Minibinder mutations against a Nudix hydrolase domain

A leucine near the end of a strand, just ahead of an acidic loop residue, marked the site on the target, a Nudix hydrolase domain-containing protein. Neighbouring strands carried aromatic and charged side chains. All structures and outcomes here were computed predictions, and none was measured in a laboratory.

Target sequence: MYPRAKAFGIAIHHGRLLVQEYHTGDETYYRPLGGSIELGEKSAHTVIREFQEELHTEVEITNYLGCLENIFHLDGEIGHEIIQLYSLRLLDTSLYEMEKMNIQDEQTVSYAKWIPITAFIQKEKVLYPDGILNYIQKKKDEIL

Starting binder sequence: QFFFDGDEDIYDRMRRKILEARENGELKELWEKKKKDPEPRRGFIAFLFMNADEFRDVFKELFQ

Predicted starting complex, target first:
């Protein structure tokens, strides 16, 4: 048994965070873009790769925001994730003007959207993983 | 491949449970059952969303 390694990219534009939106019944959930770190891959490269795969954009990593530990219980056992967080800019600047963006080329059940960070702070919208806002709020002045 | 059956953990077991439920036409039933767990947003739902890239067909079936 071992912790899972993940990396997410944090893009902020005019106080809005780029997130994937997932609808399930009458509930809606949000997560930053990113994914699992592959064997032999540095975590900053994970973010670059995931943004290329999901949104077809190059990105510029601007800062390392820290390591978030996500620990949860699933069927009486422990789930454990080590999550590297990076801030970045999208090099396809047309994406900053879109209200929603398709994820990948295949039909998707979700879109990427720019959501006001205040909606997550005020708990009007649910953002995964828990604790990520602490990293975003500390560093949002560095993302412009 | 560089893993053994003895190294299987809750991630592997839950992934298999989800995929088997999908194969058996029981995916929505599993979802509704897991939503009744204590703190499902810190358990099963978190697991699904943190691993969403592995579950594209599951999400398509559950969340059309």
């Amino acid at each position: 048994m071992y912790p899972r390694a993940k990396a997410f990219g944090i893009a902020i534009h005019h106080g809005r965070l780029l997130v994937q939106e997932y609808h399930t019944g009458d509930e809606t959930y949000y997560r930053p873009l990113g994914g699992s770190i592959e064997l032999g891959e540095k975590s900053a490269h994970t973010v670059i790769r995931e943004f290329q795969e999901e949104l077809h954009t190059e990105v510029e990593i601007t800062n390392y925001l820290g390591c978030l530990e996500n620990i949860f219980h699933l069927d009486g056992e422990i789930g454990h994730e080590i999550i590297q967080l990076y801030s970045l800019r999208l090099l396809d600047t047309s994406l900053y003007e879109m209200e929603k963006m398709n994820i990948q080329d295949e039909q998707t059940v979700s879109y990427a959207k720019w959501i006001p960070i205040t909606a997550f702070i005020q708990k009007e919208k649910v953002l995964y993983p828990d604790g990520i806002l602490n990293y975003i709020q500390k560093k949002k002045d560095e993302i412009l | 491949q560089f893993f053994f059956d003895g190294d299987e953990d809750i991630y592997d077991r839950m992934r298999r449970k989800i995929l088997e439920a999908r194969e058996n036409g029981e995916l929505k039933e599993l979802w509704e059952k897991k939503k009744k767990d204590p703190e499902p947003r810190r358990g099963f739902i978190a697991f699904l969303f943190m691993n969403a890239d592995e579950f594209r067909d599951v999400f398509k079936e559950l969340f059309q």

The 64-residue starting binder had four helices and met the target's leucine, Leu74, with the first and third. Each design was made from the best so far, called the template, and compared with it.

Design 1. Tyrosine 11 to isoleucine, in helix 1, came with methionine 50 to leucine, in helix 3. Tyr11 had packed on target Arg4, Phe72 and Gly79 and hydrogen-bonded to Glu81, while Met50 lay against target Lys6, Phe8, Arg31, Glu81 and Pro129. The mutations made predicted binding weaker, and no reliable pose emerged. Isoleucine lacks the hydroxyl, and branched leucine may fit poorly where flexible methionine had reached, so either could have been responsible.

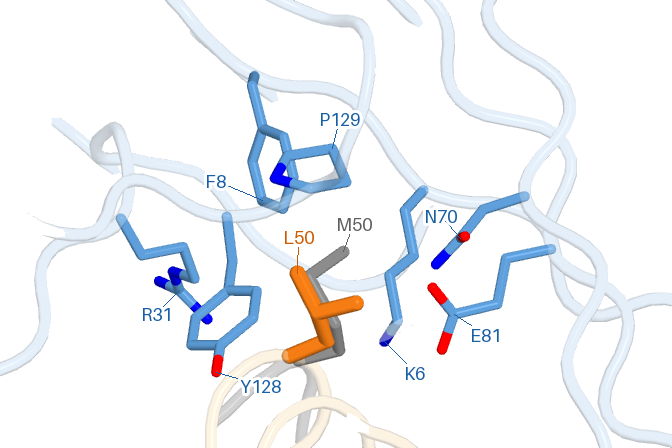
Methionine 50 to leucine near target Lys6, Phe8 and Glu81, with the old side chain gray, the new one orange and target residues blue. Throughout, dashed lines are the polar contacts of just the one model drawn; the discussion ignores those that don't recur across predictions.

Design 2. Helix 4 received phenylalanine 59 to glycine and phenylalanine 63 to glutamate. The first ring had rested on target Tyr22, the second on His23 and Thr24. The pair produced weaker predicted binding, with no dependable placement on the target. Losing both rings probably stripped away packing surface, and glycine may also have loosened the helix.

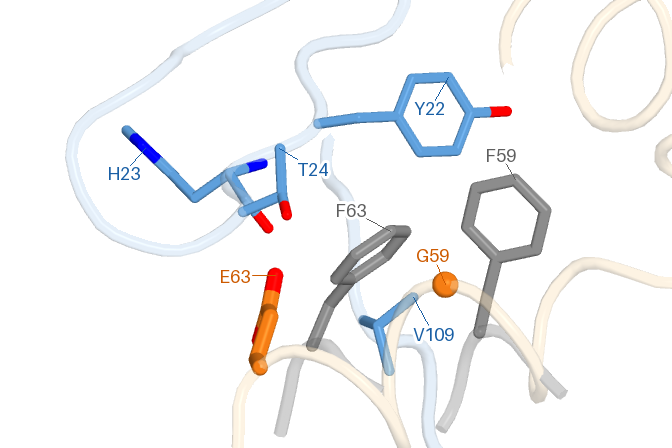
Phenylalanine 59 to glycine and phenylalanine 63 to glutamate, laid onto the earlier design's pose beside target Tyr22, His23 and Thr24.

Design 3. Methionine 50 to glutamate altered the residue lying against target Phe8 and Pro129, and lysine 60 to methionine altered a helix 4 contact with target Val109. This yielded a binder expected to grip less firmly than the template. Its pose was uncertain. Glutamate may have brought an unwelcome charge near target Glu81, although the second mutation could also have contributed.

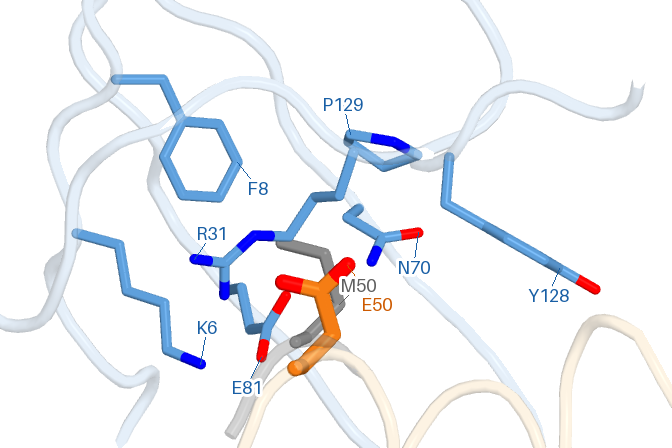
Methionine 50 to glutamate among target Lys6, Phe8, Arg31 and Glu81.

Design 4. Glutamate 8 to isoleucine changed a loop residue with no consistent target contact, and lysine 35 to arginine changed a helix 2 residue that only grazed target Glu27. Under these mutations, the modelled interface became weaker. The binder could not be placed reliably, which such peripheral contacts did not explain.

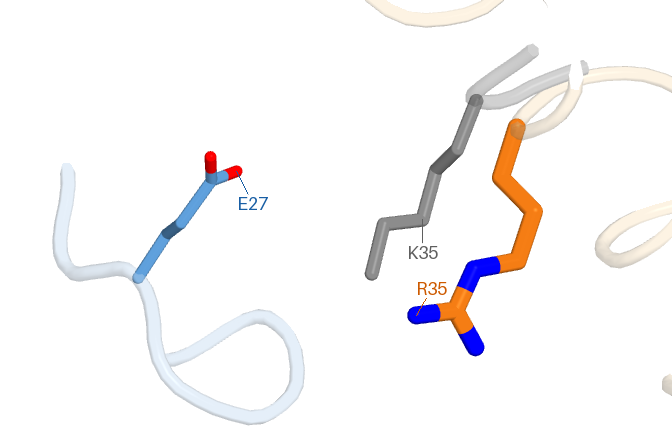
Lysine 35 to arginine near target Glu27.

Design 5. Phenylalanine 44 to leucine, in helix 3, was paired with alanine 52 to tyrosine, in helix 4. The old residues had packed on target Leu74 and Tyr22, respectively. Following the mutations, predicted binding was reduced, and no convincing pose remained. Leucine may have covered target Leu74 less well, or tyrosine may have crowded a space suited to something smaller.

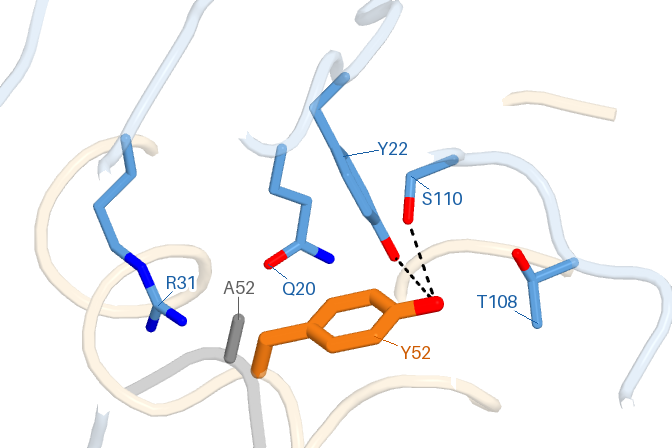
Alanine 52 to tyrosine beside target Tyr22 and Arg31.

Design 6. The mutations were lysine 34 to tyrosine, isoleucine 45 to leucine and alanine 46 to glutamine. Lys34, in helix 2, had formed a salt bridge with target Asp75. In helix 3, Ile45 had touched target Tyr29 and Tyr128, and Ala46 only Tyr128. Predicted affinity improved over the template, and this design replaced it. Tyr34 packed on target Leu74 and hydrogen-bonded to Asp75, while Leu45 lay on target Thr24 and Tyr29. Gln46 reached target Phe72 and Tyr128 and hydrogen-bonded to Asn70. The broader coverage plausibly outweighed losses elsewhere, including binder Arg41's backbone hydrogen bond to target Tyr128.

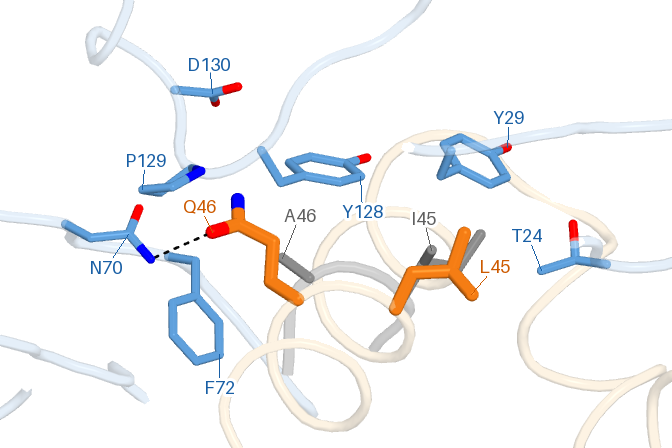
Alanine 46 to glutamine and isoleucine 45 to leucine, with target Tyr29, Asn70, Phe72 and Tyr128.

Design 7. Methionine 14 to glutamine, glutamine 46 to alanine and phenylalanine 59 to isoleucine were combined. Met14, in helix 1, had packed on target Leu74, Gln46 on target Phe72 and Tyr128, and Phe59 on target Tyr22 and Val109. The mutations made computed binding weaker and left the pose unresolved. Each made a side chain smaller or more polar, so lost packing was a likely cause.

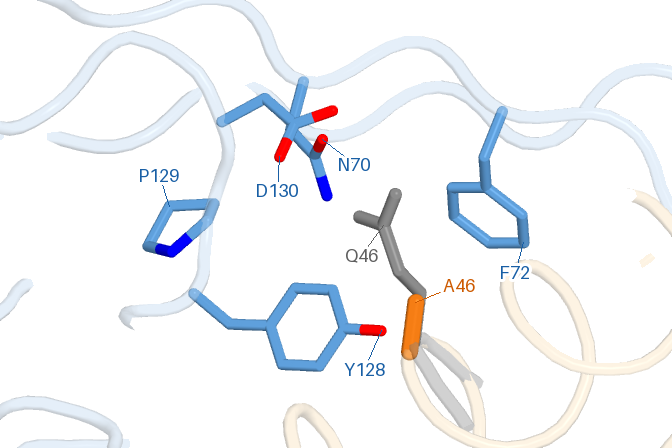
Glutamine 46 to alanine near target Asn70, Phe72 and Tyr128.

Design 8. Lysine 35 to arginine accompanied arginine 41 to lysine, in helix 3. Lys35 had no lasting target contact, and Arg41 only brushed target Glu27 and Tyr29. The result was essentially unaltered predicted binding, so the template stayed. Lys41 formed a salt bridge with target Glu27, and Arg35 grazed target Asp26. Water competes for exposed charges, which may have limited the value of the new pairing.

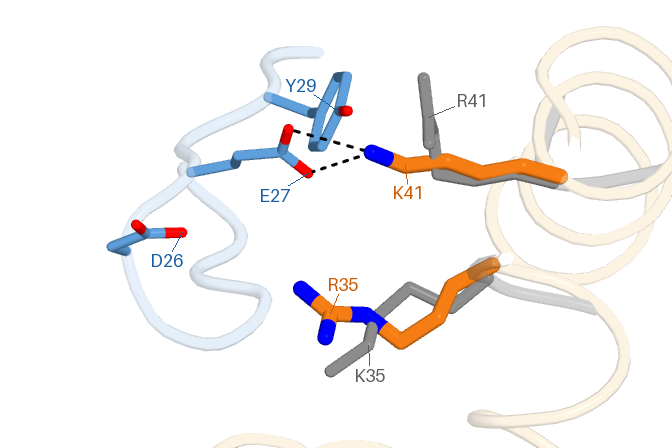
Arginine 41 to lysine and lysine 35 to arginine, with target Asp26, Glu27 and Tyr29.

Design 9. Isoleucine 10 to leucine changed a helix 1 contact with target Leu74 and Glu77, and leucine 45 to lysine changed the contact with target Thr24 and Tyr29. The resulting binder was predicted to hold less firmly than the template. Leu10 kept the same partners. Lys45 gained a salt bridge to target Glu27 and a hydrogen bond to Tyr29 but left Thr24. Those polar contacts may have been a poor exchange for leucine's nonpolar surface.

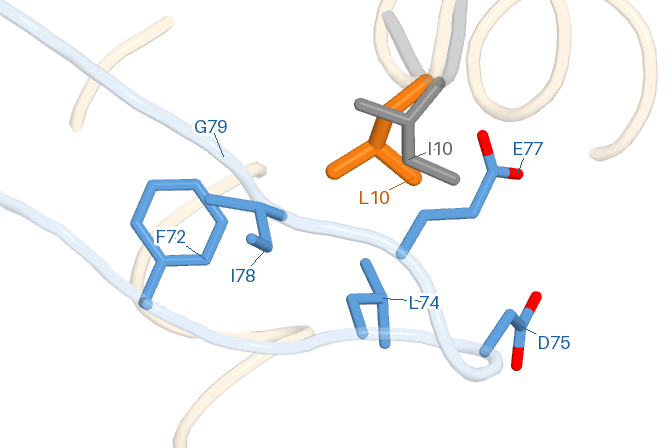
Isoleucine 10 to leucine near target Phe72, Leu74 and Glu77.

Design 10. Helix 3 received phenylalanine 47 to leucine and phenylalanine 49 to leucine. Phe47 had packed on target Leu74, and Phe49 on target Tyr22, Thr24, Tyr29 and Tyr128. With both changed, the modelled interface became stronger, making this the template. Leu47 only skimmed target Phe72 and Leu74, while Leu49 retained target Tyr22 and the backbone hydrogen bond to Arg31. Binder Phe44 gained packing on target Leu74, and binder Asn51 and Glu54 engaged target Arg4. Smaller side chains perhaps let the helix seat better.

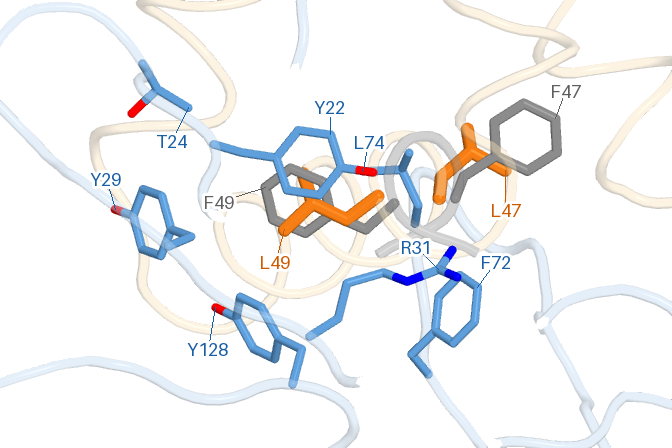
Phenylalanine 47 to leucine and phenylalanine 49 to leucine, with target Tyr22, Arg31, Phe72 and Leu74.

Design 11. Arginine 13 to lysine, in helix 1, came with proline 40 to glutamine, in helix 3. Arg13 had formed a salt bridge with target Glu77, and Pro40 had made only glancing contact with target Leu74. Following these mutations, predicted binding was enhanced, and both were kept. Lys13 preserved the bridge, while Gln40 packed on target Leu74 and hydrogen-bonded to the Asp75 backbone. Glutamine's reach and amide offered a plausible explanation, though it was not tested alone.

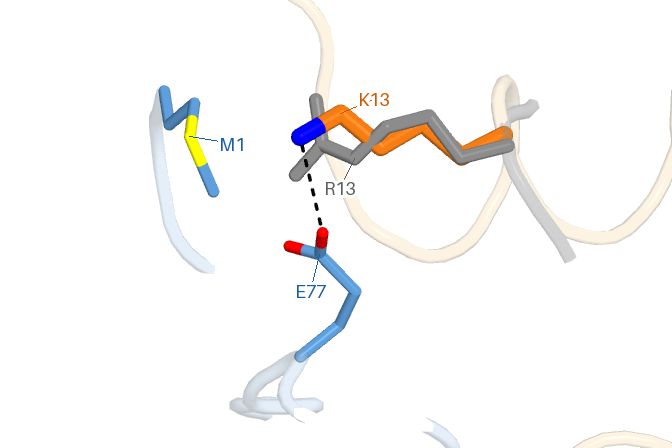
Arginine 13 to lysine beside target Met1 and Glu77.

Design 12. Arginine 41 to lysine was paired with glutamine 46 to methionine. Arg41 had by then formed a salt bridge with target Glu27, and Gln46 still contacted target Asn70, Phe72 and Tyr128. Computed affinity rose above the template's, and both mutations were carried forward. Lys41 kept the bridge. Met46 gave up the hydrogen bond to target Asn70 but packed on both rings, and binder Arg42 gained a hydrogen bond to the target Ile71 backbone. A nonpolar side chain probably suited this aromatic patch.

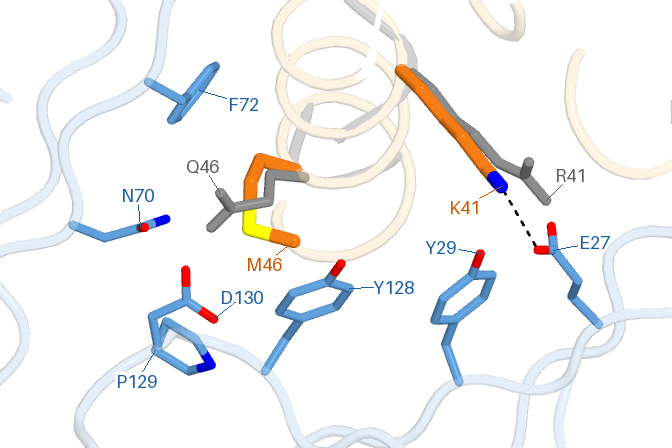
Glutamine 46 to methionine and arginine 41 to lysine, with target Glu27, Phe72 and Tyr128.

Design 13. Glutamate 39 to alanine shortened a helix 3 residue packed on target His73, and phenylalanine 63 to histidine changed the ring on target Thr24. The mutations made no real difference to predicted binding and were not kept. Ala39 barely reached target His73, and His63 packed on target His23. Binder Trp31 took up contact with target Thr24, perhaps compensating.

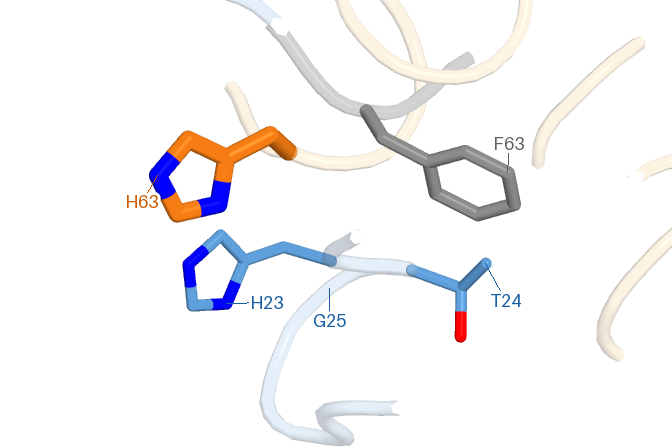
Phenylalanine 63 to histidine beside target His23, Thr24 and Gly25.

Design 14. Glutamate 8 to isoleucine was combined with phenylalanine 63 to tyrosine. Glu8 had grazed target Met1, and Phe63 had rested on target Thr24. The pair left predicted binding about level, and the template stood. Ile8 remained marginal, while Tyr63 packed on target His23. This edge of the site appeared to accept several kinds of ring.

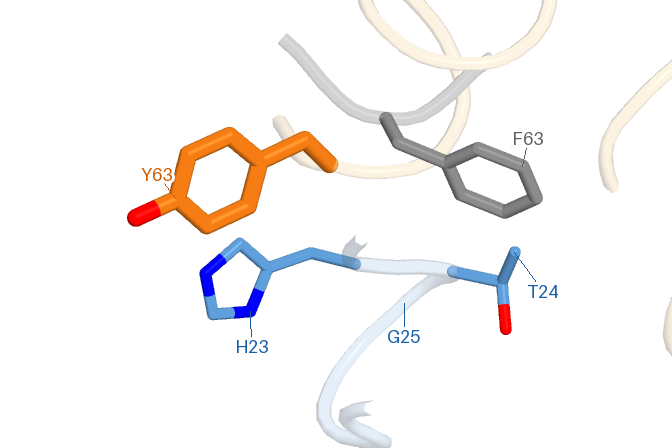
Phenylalanine 63 to tyrosine beside target His23, Thr24 and Gly25.

Design 15. Helix 4 received alanine 52 to proline and glutamate 54 to asparagine. Ala52 had touched target Tyr22, and Glu54 had formed a salt bridge with target Arg4. This yielded a binder expected to grip about as firmly as the template, which was retained. Pro52 packed on target Glu106, and Asn54 made no persistent contact. Binder Asp9 paired with target Arg4 instead, possibly offsetting the lost bridge.

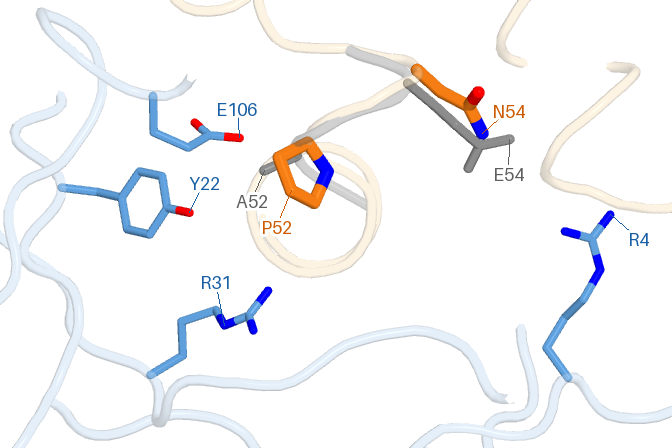
Alanine 52 to proline and glutamate 54 to asparagine, with target Arg4, Tyr22 and Glu106.

Design 16. The mutations were aspartate 9 to lysine, leucine 49 to asparagine and glutamate 54 to lysine. Asp9, in a loop, had touched target Met1. Leu49 had packed on target Tyr22 and Tyr29, and Glu54 had paired with target Arg4. The modelled interface became far weaker, and no trustworthy pose was found. The lysines may have repelled target Arg4, while asparagine offered the tyrosines little nonpolar surface.

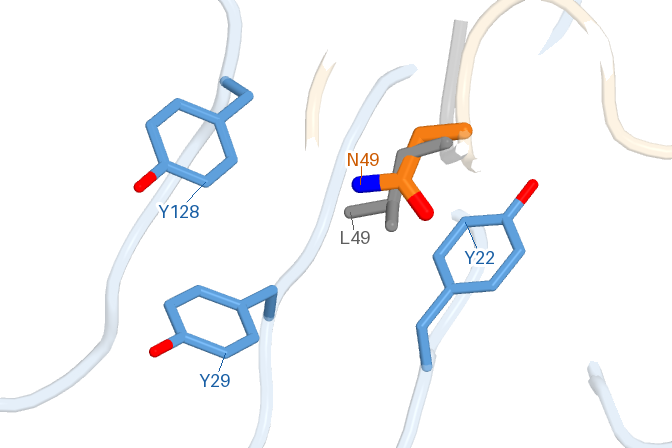
Leucine 49 to asparagine among target Tyr22, Tyr29 and Tyr128.

Design 17. Phenylalanine 44 to histidine and leucine 45 to alanine changed neighbours that had packed on target Leu74 and Tyr29, respectively. Following the mutations, predicted binding was sharply reduced. The binder had no well-defined placement. A more polar ring and a shorter side chain probably thinned the hydrophobic face of helix 3.

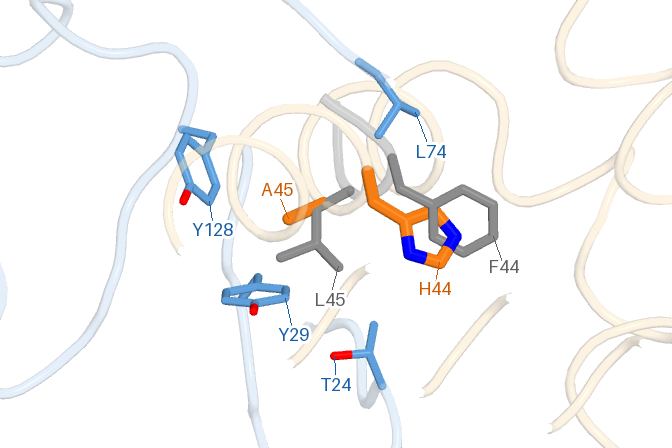
Leucine 45 to alanine and phenylalanine 44 to histidine, with target Tyr29 and Leu74.

Design 18. Asparagine 24 to lysine changed a helix 1 residue with no regular target contact, and alanine 52 to proline changed the contact with target Tyr22. Predicted affinity improved over the template, and both were kept. Lys24 also stayed clear of the target, Pro52 grazed target Arg31 and Glu106, and binder Arg42 gained a hydrogen bond to target Asn70. These contacts hardly explained the gain, since that bond had also appeared in designs that merely matched the template. Proline may have steadied the start of helix 4.

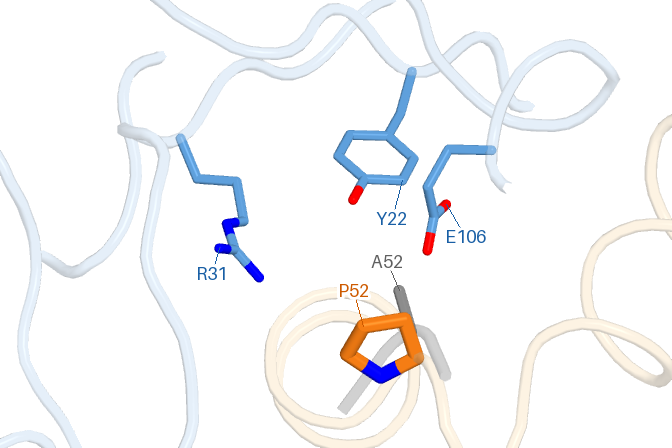
Alanine 52 to proline near target Tyr22, Arg31 and Glu106.

Design 18 was the best overall, with a confidently modelled interface and far better predicted binding than the starting binder.

Final binder sequence: QFFFDGDEDIYDKMRRKILEAREKGELKELWEKYKKDPEQKRGFLMLLLMNPDEFRDVFKELFQ

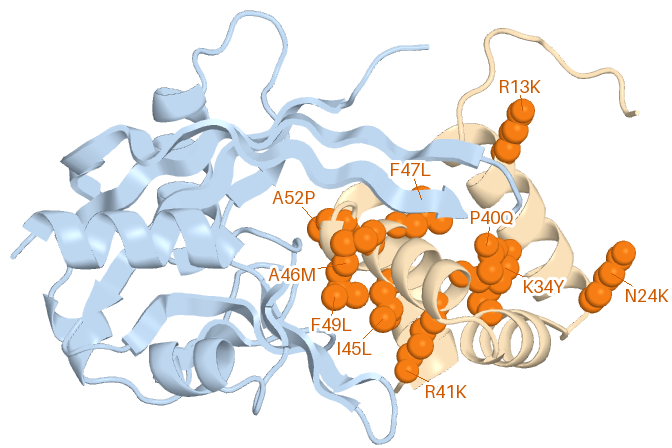
The final complex, with the target pale blue, the binder pale orange and side chains that differ from the start shown as orange spheres.

The predictions favored a largely nonpolar helix 3 laid across the target's strands, although mutations always came in groups and individual preferences remained inferences. Binder Phe44 covered target Leu74, helped by binder Met14, Tyr34 and Gln40. Leucines at 45 and 49 suited target Tyr29 and Tyr22. Flexible methionines suited position 46, against target Phe72 and Tyr128, and position 50, against target Phe8 and Pro129. Elsewhere on the binder, the favored designs kept Tyr11 and Phe59, a ring at 63 and a compact residue at 52.

Around that core, the models favored complementary charges: binder Lys13, Lys17, Lys41 and Arg42 faced target Glu77, Asp75, Glu27 and Asp130, respectively, and an acidic binder residue faced target Arg4. They disfavored combinations that put charged or small polar residues at 45, 49 or 50, cut 45 down to alanine, removed the phenylalanine at 44 or 59, or placed lysines near target Arg4. Neither extra bulk nor an extra salt bridge was enough to ensure stronger predicted binding.